Mutating an antibody Fv against a colicin E3/pyocin S6 family cytotoxin

The target, a bacterial cytotoxin or one domain of it: MAAVSVAAASGMVKDSSLSKMNGRDVYKEKNGYLFALDTQHGRFEMVNPKNGRHLGEFDFDFNKTKPADKNGSHDLKVR

The starting Fv: VH: EVQLVESGGGLVQPGGSLRLSCAASGYTSDNYIMNWVRQAPGKGLEWMGWIDTDDSTTIYADSVKGRFTFSLDTSKSTAYLQMNSLRAEDTAVYYCAREGYDTHFDYWGQGTLVTVSS VL: DIQMTQSPSSLSASVGDRVTITCKASQNIIIILAWYQQKPGKAPKALIYSADSLESGVPYRFSGSGSGTDFTLTISSLQPEDFATYYCQQHYSEPDTFGQGTKVEIK

The two are predicted to dock like this:
């Protein structure tokens, strides 16, 4: 519930197709960047919408908390 | 190793046309975004737009929309920039650049000079 | 459109100096900010992506920081090969825009 409120307050919209494809909640912000939700840890994983690559981890105040994981473990399927 | 090579630059009269090429090699994937960037002599960098090599979708900067066209020949791994109705202010070195991990430009060609002058 | 303002426009420095270049975005760009180095007659070379991530092969004396609207490129100990022009770029919102550049010259 807190995560849904943060997404709405930030102007992001849940993307149903990408959420289903990845088995987790995926939000899209106004310029198309993706934020995959980790409800257990209260974090977003920011992802490039064009290639699905992880760009970093963010808290719910949108402060970057970890750099991109280039090993692909946090990447999303986007096609 | 990824390489980008621009060609086709030269001297052209105002109102004229010119086609630039950007030949790509060393890619392990056929899907990438090719950007075009120009730099007037002694000036900064100006983004001109991109073409998606997967589906040929294009986006143009307002400064060139309607006059410049991006295209592809996928059989030659080559992107093209068709420039029409050229103006003196189009004088610049023209680069092609590939989007990298986070859509920044990680590989750039060497550039090709276009001079628009009477 | 998002304007990128670099400071300073130019600077003179000696080998071994710590150099700081700033870039300010007119709107929040999260971390979608890159830094490039360009030497005369050469194409730009990527240094930093995602505000603070070092491009492969770039010396560790280069570092980036910032988020939102205020970003910094730091060269911890200037080397002779670092005399160049540096550009920031936002690629968060199209059109992509570059800062006007910062020329780093030998004192």
């Amino acid at each position: 519930m807190a995560a849904v409120s943060v997404a709405a307050a930030s102007g992001m919209v849940k993307d149903s197709s990408l959420s289903k494809m990845n088995g987790r909640d995926v939000y899209k912000e106004k310029n198309g960047y993706l934020f995959a939700l980790d409800t257990q840890h209260g974090r977003f994983e920011m992802v490039n919408p064009k290639n699905g690559r992880h760009l970093g981890e963010f808290d719910f105040d949108f402060n970057k908390t970890k750099p991109a994981d280039k090993n692909g473990s946090h990447d999303l399927k986007v096609r | 190793e990824v390489q980008l090579v621009e060609s086709g630059g030269g001297l052209v009269q105002p109102g004229g046309s010119l086609r630039l090429s950007c030949a790509a090699s060393g890619y392990t994937s056929d899907n990438y975004i090719m950007n075009w960037v120009r730099q007037a002599p002694g000036k900064g960098l100006e983004w001109m737009g991109w073409i998606d090599t997967d589906d040929s979708t294009t986006i143009y900067a307002d400064s060139v929309k309607g006059r410049f066209t991006f295209s592809l020949d996928t059989s030659k791994s080559t992107a093209y920039l068709q420039m029409n109705s050229l103006r003196a202010e189009d004088t610049a070195v023209y680069y092609c650049a590939r989007e990298g991990y986070d859509t920044h430009f990680d590989y750039w060609g060497q550039g090709t000079l276009v001079t628009v002058s009477s | 459109d998002i304007q990128m303002t670099q400071s300073p426009s130019s600077l003179s420095a000696s080998v071994g100096d710590r150099v700081t270049i700033t870039c300010k975005a007119s709107q929040n760009i999260i971390i979608i900010l890159a830094w490039y180095q360009q030497k005369p007659g050469k194409a730009p070379k990527a240094l930093i992506y995602s505000a603070d991530s070092l491009e492969s092969g770039v010396p560790y004396r280069f570092s980036g920081s910032g988020s939102g609207t205020d970003f910094t490129l730091t060269i911890s100990s200037l080397q002779p090969e670092d005399f160049a022009t540096y550009y920031c770029q936002q690629h968060y919102s199209e059109p992509d825009t570059f800062g006007q550049g910062t020329k780093v010259e030998i004192k």

Numbering is sequential along each chain. Binder residues are marked VH or VL, and all others are the target's. The site includes strand residues Glu29, Tyr33, Met46, Leu55 and Phe58, and loops bearing Asn31, Asn48, Lys50, Asn51, Arg53, Lys64, Lys70 and Arg79.

Every structure and outcome here is computed, with nothing measured at the bench. Each mutant is built on and compared with the incumbent, the best design so far.

1. Problem: VL Tyr49, in the framework, hydrogen bonds to Lys70. Before ordering VL Tyr49 to Arg, should we expect it to hurt binding? Solution: Yes, predicted binding suffers. The arginine sits near Lys70, and the like charges probably repel. VH Tyr101 also loses His54 and Leu55. The starting design remains the incumbent.

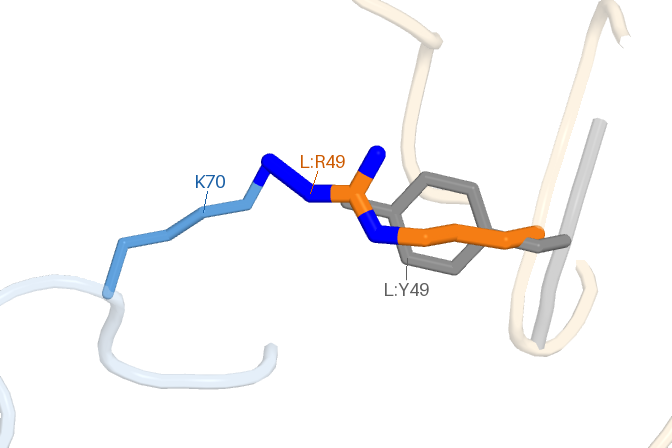
VL Tyr49 to Arg beside Lys70, with the old side chain gray, the new one orange and target residues blue. Here and below, any dashes link polar atoms that lie close in one sampled model; the text goes by what most predictions agree on, which may be fewer bonds.

2. Problem: In CDR-L2, VL Ser50 grazes Leu55 and Lys64, and VL Ser53 grazes Lys64. In CDR-L3, VL Tyr92 hydrogen bonds to Glu29 and Asn31 and packs against both and Tyr33. Do VL Ser50 to Gly, VL Ser53 to Arg and VL Tyr92 to Arg leave binding unchanged? Solution: No, predicted binding drops. The Fv docks differently: VL Arg53 reaches His54 and Leu55, while VL Arg92 has only a backbone bond to Asn31. Added positive charge may suit this basic surface poorly.

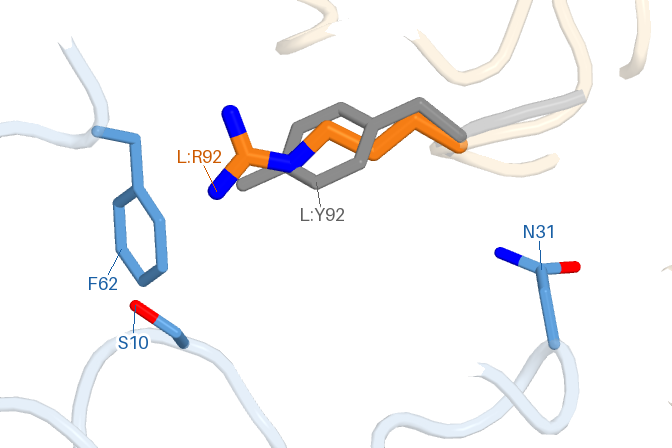
VL Tyr92 to Arg with Ser10, Asn31 and Phe62, the old binder overlaid on the new pose.

3. Problem: VH Tyr101, in CDR-H3, packs against Arg53, His54, Leu55 and Lys70 and hydrogen bonds to the His54 backbone. Its own backbone bonds to Asn48 and Asn51. Does VH Tyr101 to Phe retain, exceed or fall short of the incumbent's binding? Solution: It is predicted to fall short. Only the bonds to Asn48 and Asn51 survive, suggesting that a ring here needs its hydroxyl to stay seated.

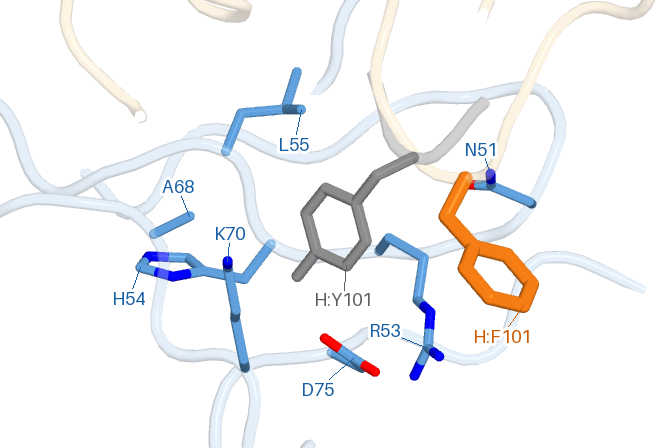
VH Tyr101 to Phe near Arg53, His54, Leu55 and Lys70.

4. Problem: VH Asp54, in CDR-H2, forms a salt bridge with Arg79, VH Tyr101 lies against Arg53 and its neighbours, and VL Ser53 brushes Lys64. Do VH Asp54 to Tyr, VH Tyr101 to Asp and VL Ser53 to Glu help or harm? Solution: They help predicted binding, and this mutant becomes the incumbent. VH Tyr54 packs against Arg79, VH Asp101 forms a salt bridge with Arg53, and VL Glu53 pairs with Lys64 and bonds to the Ala68 backbone. Matching charges plausibly contribute, though no single mutation can be credited.

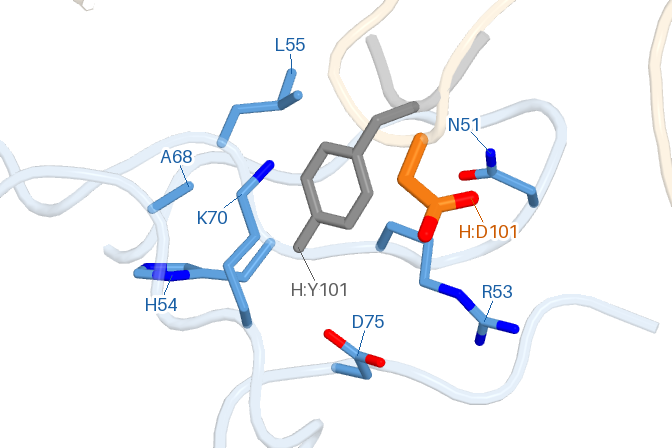
VH Tyr101 to Asp near Asn51, Arg53, His54 and Leu55.

5. Problem: In CDR-H3, VH Glu99 pairs with Lys50, and VH Gly100 skims Asn48 and Asn51. VL Asp52, in CDR-L2, pairs with Lys64. Do VH Glu99 to Asp, VH Gly100 to Tyr and VL Asp52 to Glu weaken or strengthen the association? Solution: They weaken it in the model. VL Glu52 keeps its salt bridge, but neither new VH residue holds a contact, and VH Asp101 loses Arg53. The shorter acid may not reach Lys50, and tyrosine may distort the loop.

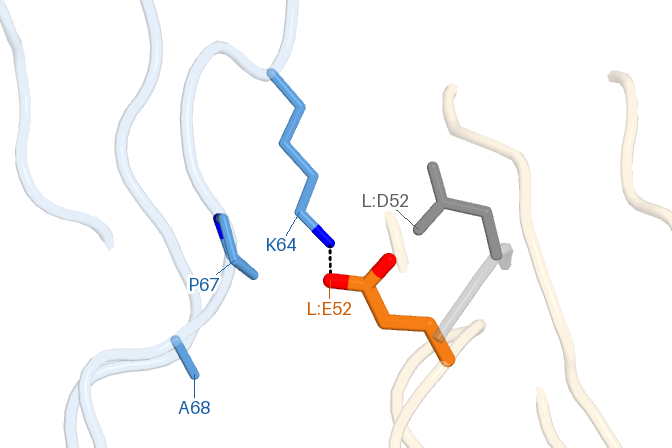
VL Asp52 to Glu near Lys64, Pro67 and Ala68.

6. Problem: VH Thr103, in CDR-H3, rests against Asn48. Would VH Thr103 to Asn hurt binding? Solution: No, it is predicted to be essentially neutral. Asparagine touches Leu55 as well as Asn48, but a polar amide probably gains little from a leucine. The incumbent stands.

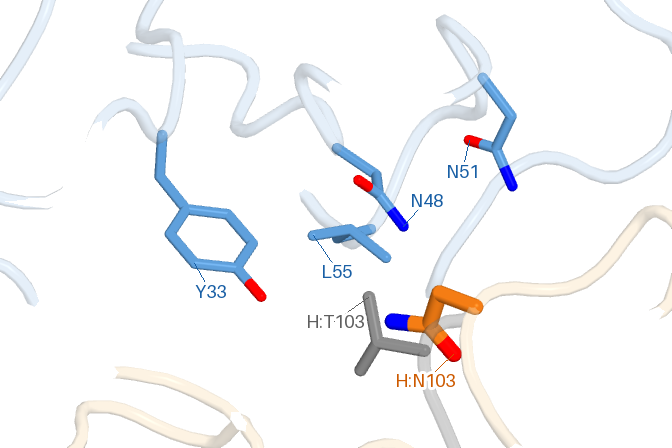
VH Thr103 to Asn near Tyr33, Asn48 and Leu55.

7. Problem: VH Asp101 pairs with Arg53, VL Ile32 in CDR-L1 packs against Tyr33 and Met46, and VL Ser93 in CDR-L3 hydrogen bonds to Asn31. Is binding unchanged by VH Asp101 to Ser, VL Ile32 to Val and VL Ser93 to Val? Solution: No, modelled binding goes down. VH Ser101 touches Arg53 without a salt bridge, the shorter VL Val32 misses Met46, and VL Val93 meets Asn31 without a hydrogen bond. Any of these losses could matter.

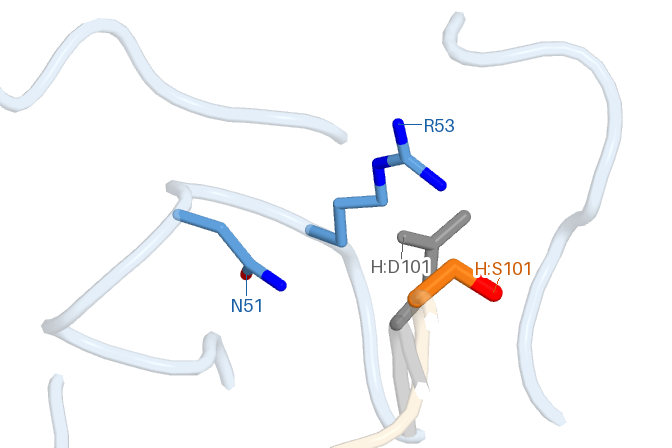
VH Asp101 to Ser near Asn51 and Arg53.

8. Problem: VH Asn31, in CDR-H1, has no lasting target contact. Does VH Asn31 to Tyr match, exceed or fall short of the incumbent? Solution: It about matches it in predicted binding. The ring only brushes Arg79, so this position seems peripheral. The mutation is not kept.

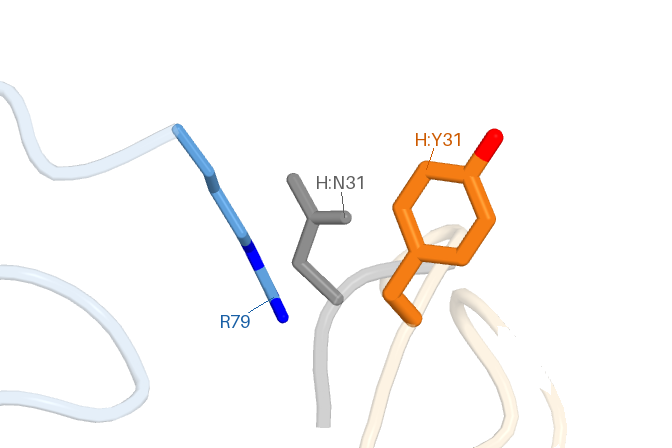
VH Asn31 to Tyr near Arg79.

9. Problem: In CDR-H2, VH Asp52 forms a salt bridge with Arg79, and VH Tyr54 packs against that arginine. VL Glu53 holds Lys64 and Ala68. Do VH Asp52 to Ile, VH Tyr54 to Asp and VL Glu53 to Asn help or harm? Solution: They harm predicted binding. VH Asp54 takes over the Arg79 pairing, but VH Ile52 and VL Asn53 make only glancing contacts. Giving up two salt bridges for one may explain it.

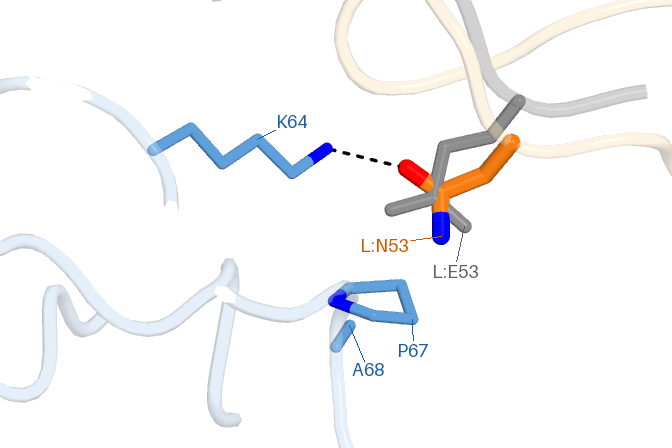
VL Glu53 to Asn near Lys64, Pro67 and Ala68.

10. Problem: VH Asp101 pairs with Arg53 and VL Glu53 with Lys64, while VL Glu94 in CDR-L3 has no stable partner. Do VH Asp101 to Glu, VL Glu53 to Leu and VL Glu94 to Tyr weaken or strengthen the association? Solution: The model has it weakening. VL Tyr94 gains a hydrogen bond to Lys50, but both salt bridges go. VH Glu101 still touches Arg53, which suggests that an acid's length matters as well as its charge.

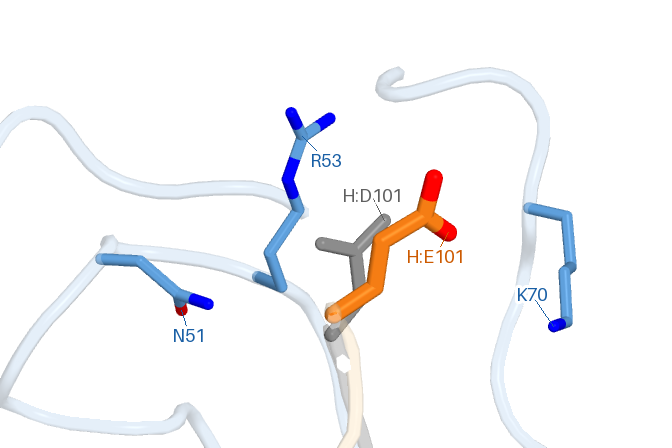
VH Asp101 to Glu near Asn51, Arg53 and Lys70.

11. Problem: VH Asp52 pairs with Arg79, VH Gly100 skims Asn48 and Asn51, and VL Ser93 bonds to Asn31. Would VH Asp52 to Met, VH Gly100 to Ile and VL Ser93 to Gly hurt binding? Solution: Yes, predicted binding suffers. VH Met52 lies against Lys50 instead, VH Ile100 finds no partner, and VL Gly93 hardly reaches Asn31. The new packing apparently cannot repay two lost polar links.

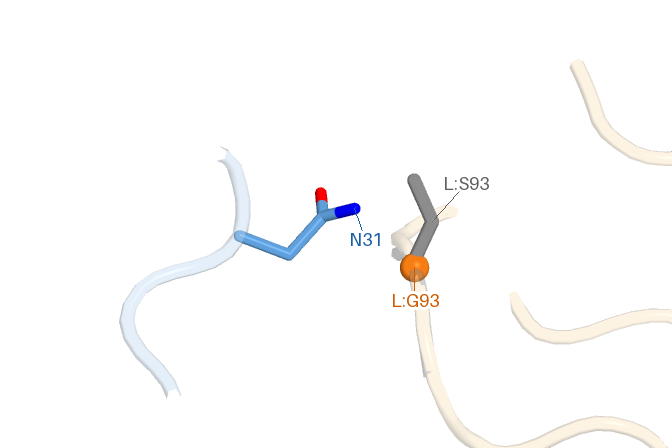
VL Ser93 to Gly beside Asn31.

12. Problem: VH Tyr54 packs against Arg79, VL Glu53 holds Lys64 and Ala68, and the backbone of VL His91, in CDR-L3, bonds to Tyr33. Do VH Tyr54 to Asp, VL Glu53 to Asn and VL His91 to Gly leave binding unchanged? Solution: No, computed binding falls. VH Asp54 pairs with Arg79 and VL Gly91 keeps the backbone bond. However, VL Asn53 offers Lys64 only a neutral hydrogen bond, and VL Ser93 lets go of Asn31, perhaps because glycine loosens the loop.

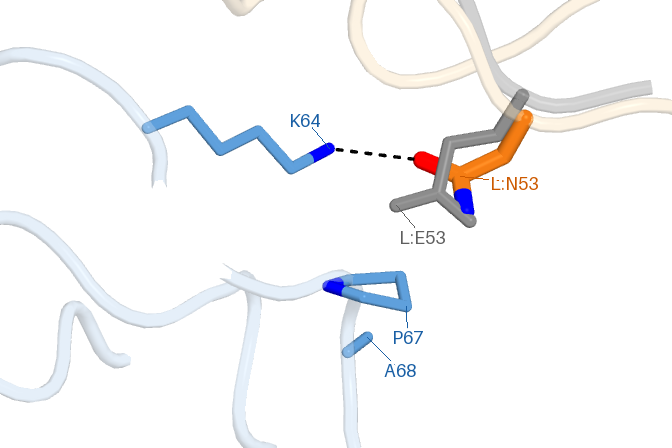
VL Glu53 to Asn with Lys64, Pro67 and Ala68.

13. Problem: VL Tyr92 hydrogen bonds to Glu29 and Asn31 while packing against them and Tyr33. Does VL Tyr92 to Phe retain, exceed or fall short of the incumbent's binding? Solution: It is predicted to exceed it, and becomes the incumbent. The ring keeps its packing and loses both hydrogen bonds. Contacts alone do not explain the gain, but those bonds may not have repaid the cost of stripping water from the hydroxyl.

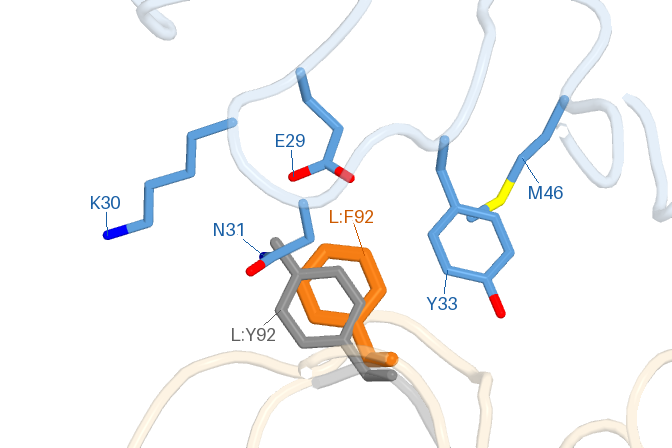
VL Tyr92 to Phe near Glu29, Asn31 and Tyr33.

14. Problem: VH Ile33, in CDR-H1, packs against Lys50, VH Thr53 in CDR-H2 has no steady partner, and VH Thr103 touches Asn48. Do VH Ile33 to Val, VH Thr53 to Pro and VH Thr103 to Val help or harm? Solution: They help in the model, and all three pass into the new incumbent. VH Val103 packs against Tyr33, Asn48 and Leu55, a plausible hydrophobic gain. VH Val33 only grazes Lys50, and VH Pro53 may stiffen its loop without touching the target. Their shares cannot be separated. Elsewhere, VL Phe92 slips off Asn31.

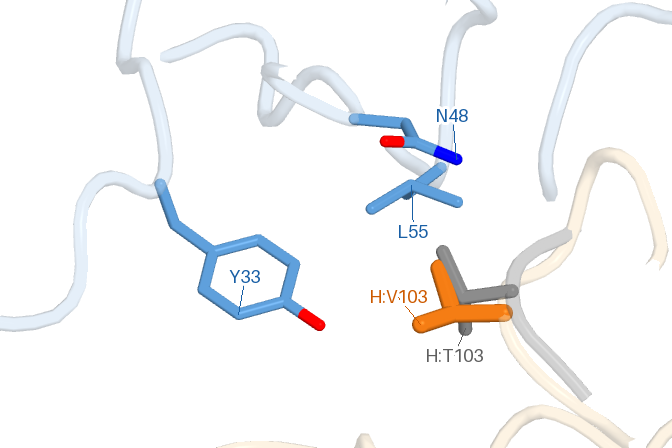
VH Thr103 to Val near Tyr33, Asn48 and Leu55.

15. Problem: VH Asp52 pairs with Arg79, VH Thr57 in CDR-H2 has no lasting contact, and VL Phe92 packs against Glu29 and Tyr33. Do VH Asp52 to Ile, VH Thr57 to Glu and VL Phe92 to Tyr weaken or strengthen the association? Solution: They are predicted to weaken it. Neither new VH residue engages the target, though VL Glu94 picks up Lys50. VL Tyr92 regains its hydrogen bonds, but this reverses a favorable mutation, and losing Arg79 probably adds to the cost.

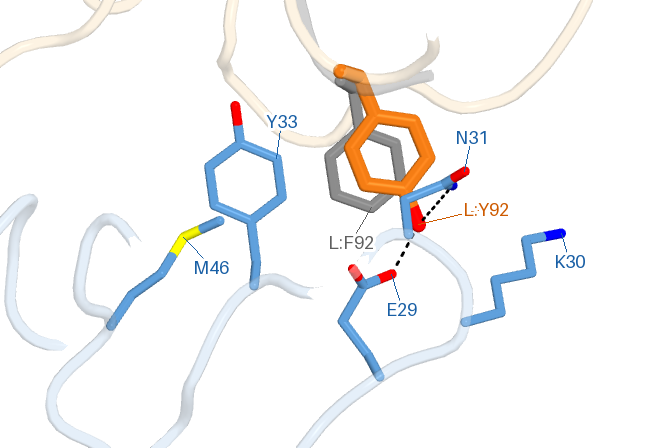
VL Phe92 to Tyr near Glu29, Asn31 and Tyr33.

16. Problem: VH Asp52 and VH Tyr54 both engage Arg79, and VL Ile30, in CDR-L1, packs against Met46 and Phe58. Would VH Asp52 to Phe, VH Tyr54 to Leu and VL Ile30 to Thr hurt binding? Solution: Yes, modelled binding suffers. VH Leu54 still touches Arg79, but VH Phe52 trades the salt bridge for packing against Lys50. VL Thr30 scarcely reaches Met46 and seems too small and polar for this patch.

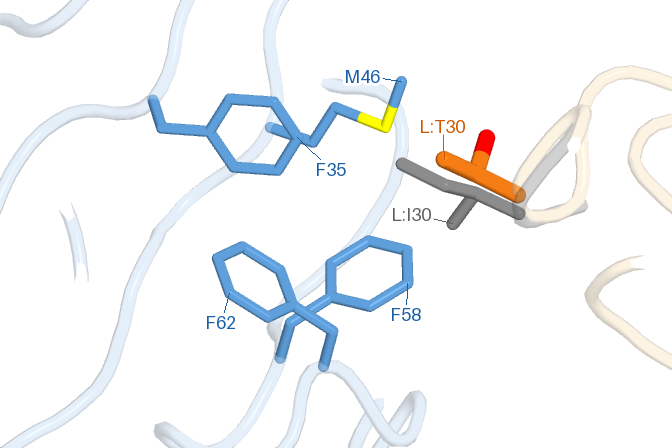
VL Ile30 to Thr near Phe35, Met46, Phe58 and Phe62.

17. Problem: VH Tyr54 lies against Arg79, VH His104 in CDR-H3 has no stable contact, and VL Phe92 packs against Glu29 and Tyr33. Is binding unchanged by VH Tyr54 to Asp, VH His104 to Tyr and VL Phe92 to Tyr? Solution: No, predicted binding declines. Neither new VH residue holds the target, and VH Trp50 loses Lys50. Lost packing and the returning hydroxyl on VL Tyr92 may both contribute, although that hydroxyl again bonds to Glu29 and Asn31.

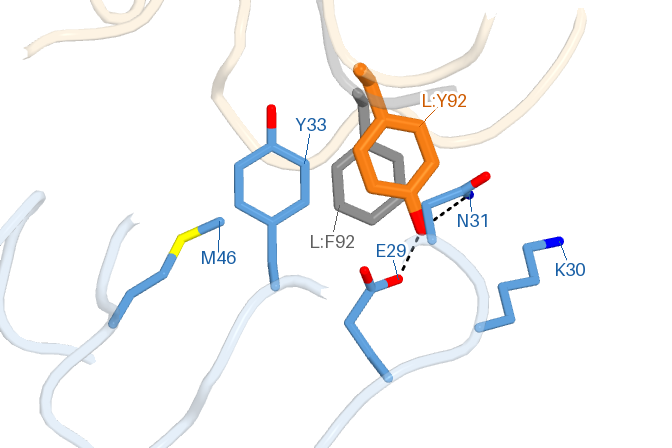
VL Phe92 to Tyr with Glu29, Asn31, Tyr33 and Met46.

The best design overall is mutant 14, whose confidently modelled interface is predicted to be far better than the start's. It carries VH Val33, VH Pro53, VH Tyr54, VH Asp101, VH Val103, VL Glu53 and VL Phe92.

Its sequence: VH: EVQLVESGGGLVQPGGSLRLSCAASGYTSDNYVMNWVRQAPGKGLEWMGWIDPYDSTTIYADSVKGRFTFSLDTSKSTAYLQMNSLRAEDTAVYYCAREGDDVHFDYWGQGTLVTVSS VL: DIQMTQSPSSLSASVGDRVTITCKASQNIIIILAWYQQKPGKAPKALIYSADELESGVPYRFSGSGSGTDFTLTISSLQPEDFATYYCQQHFSEPDTFGQGTKVEIK

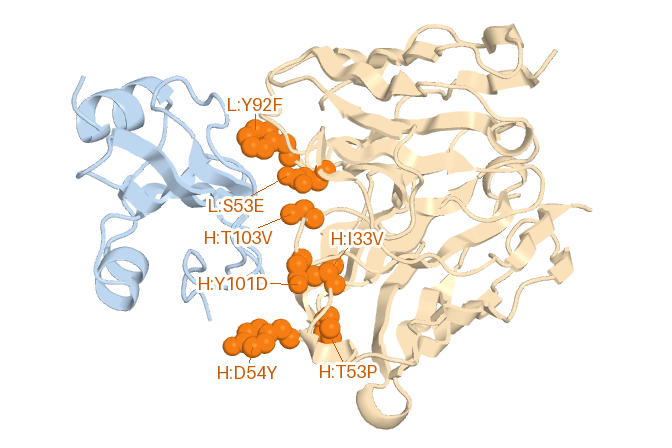
The final complex, with the target pale blue, the binder pale orange and side chains that differ from the start as orange spheres.

The predictions favor acids facing the target's basic loops: VH Asp52 at Arg79, VH Glu99 at Lys50, VH Asp101 at Arg53, VH Asp102 at Lys70, and VL Asp52 and VL Glu53 at Lys64. Aromatics accompany them, with VH Trp50 against Lys50, VH Tyr54 against Arg79 and VL Tyr49 bonded to Lys70.

Over the strands, they favor nonpolar side chains. VL Ile30, VL Ile31 and VL Ile32 cover Tyr33, Met46 and Phe58, VH Val103 meets Tyr33 and Leu55, and VL Phe92 does better than tyrosine beside Glu29. VL Ser93 adds a small polar link to Asn31.

They disfavor arginine near Lys70 and phenylalanine at VH 101. With less certainty, since the mutations came in groups, they argue against replacing VH Asp52 or VL Glu53 with neutral residues, changing the length of the acids at VH 99 and VH 101, enlarging VH Gly100 and shrinking the CDR-L1 isoleucines.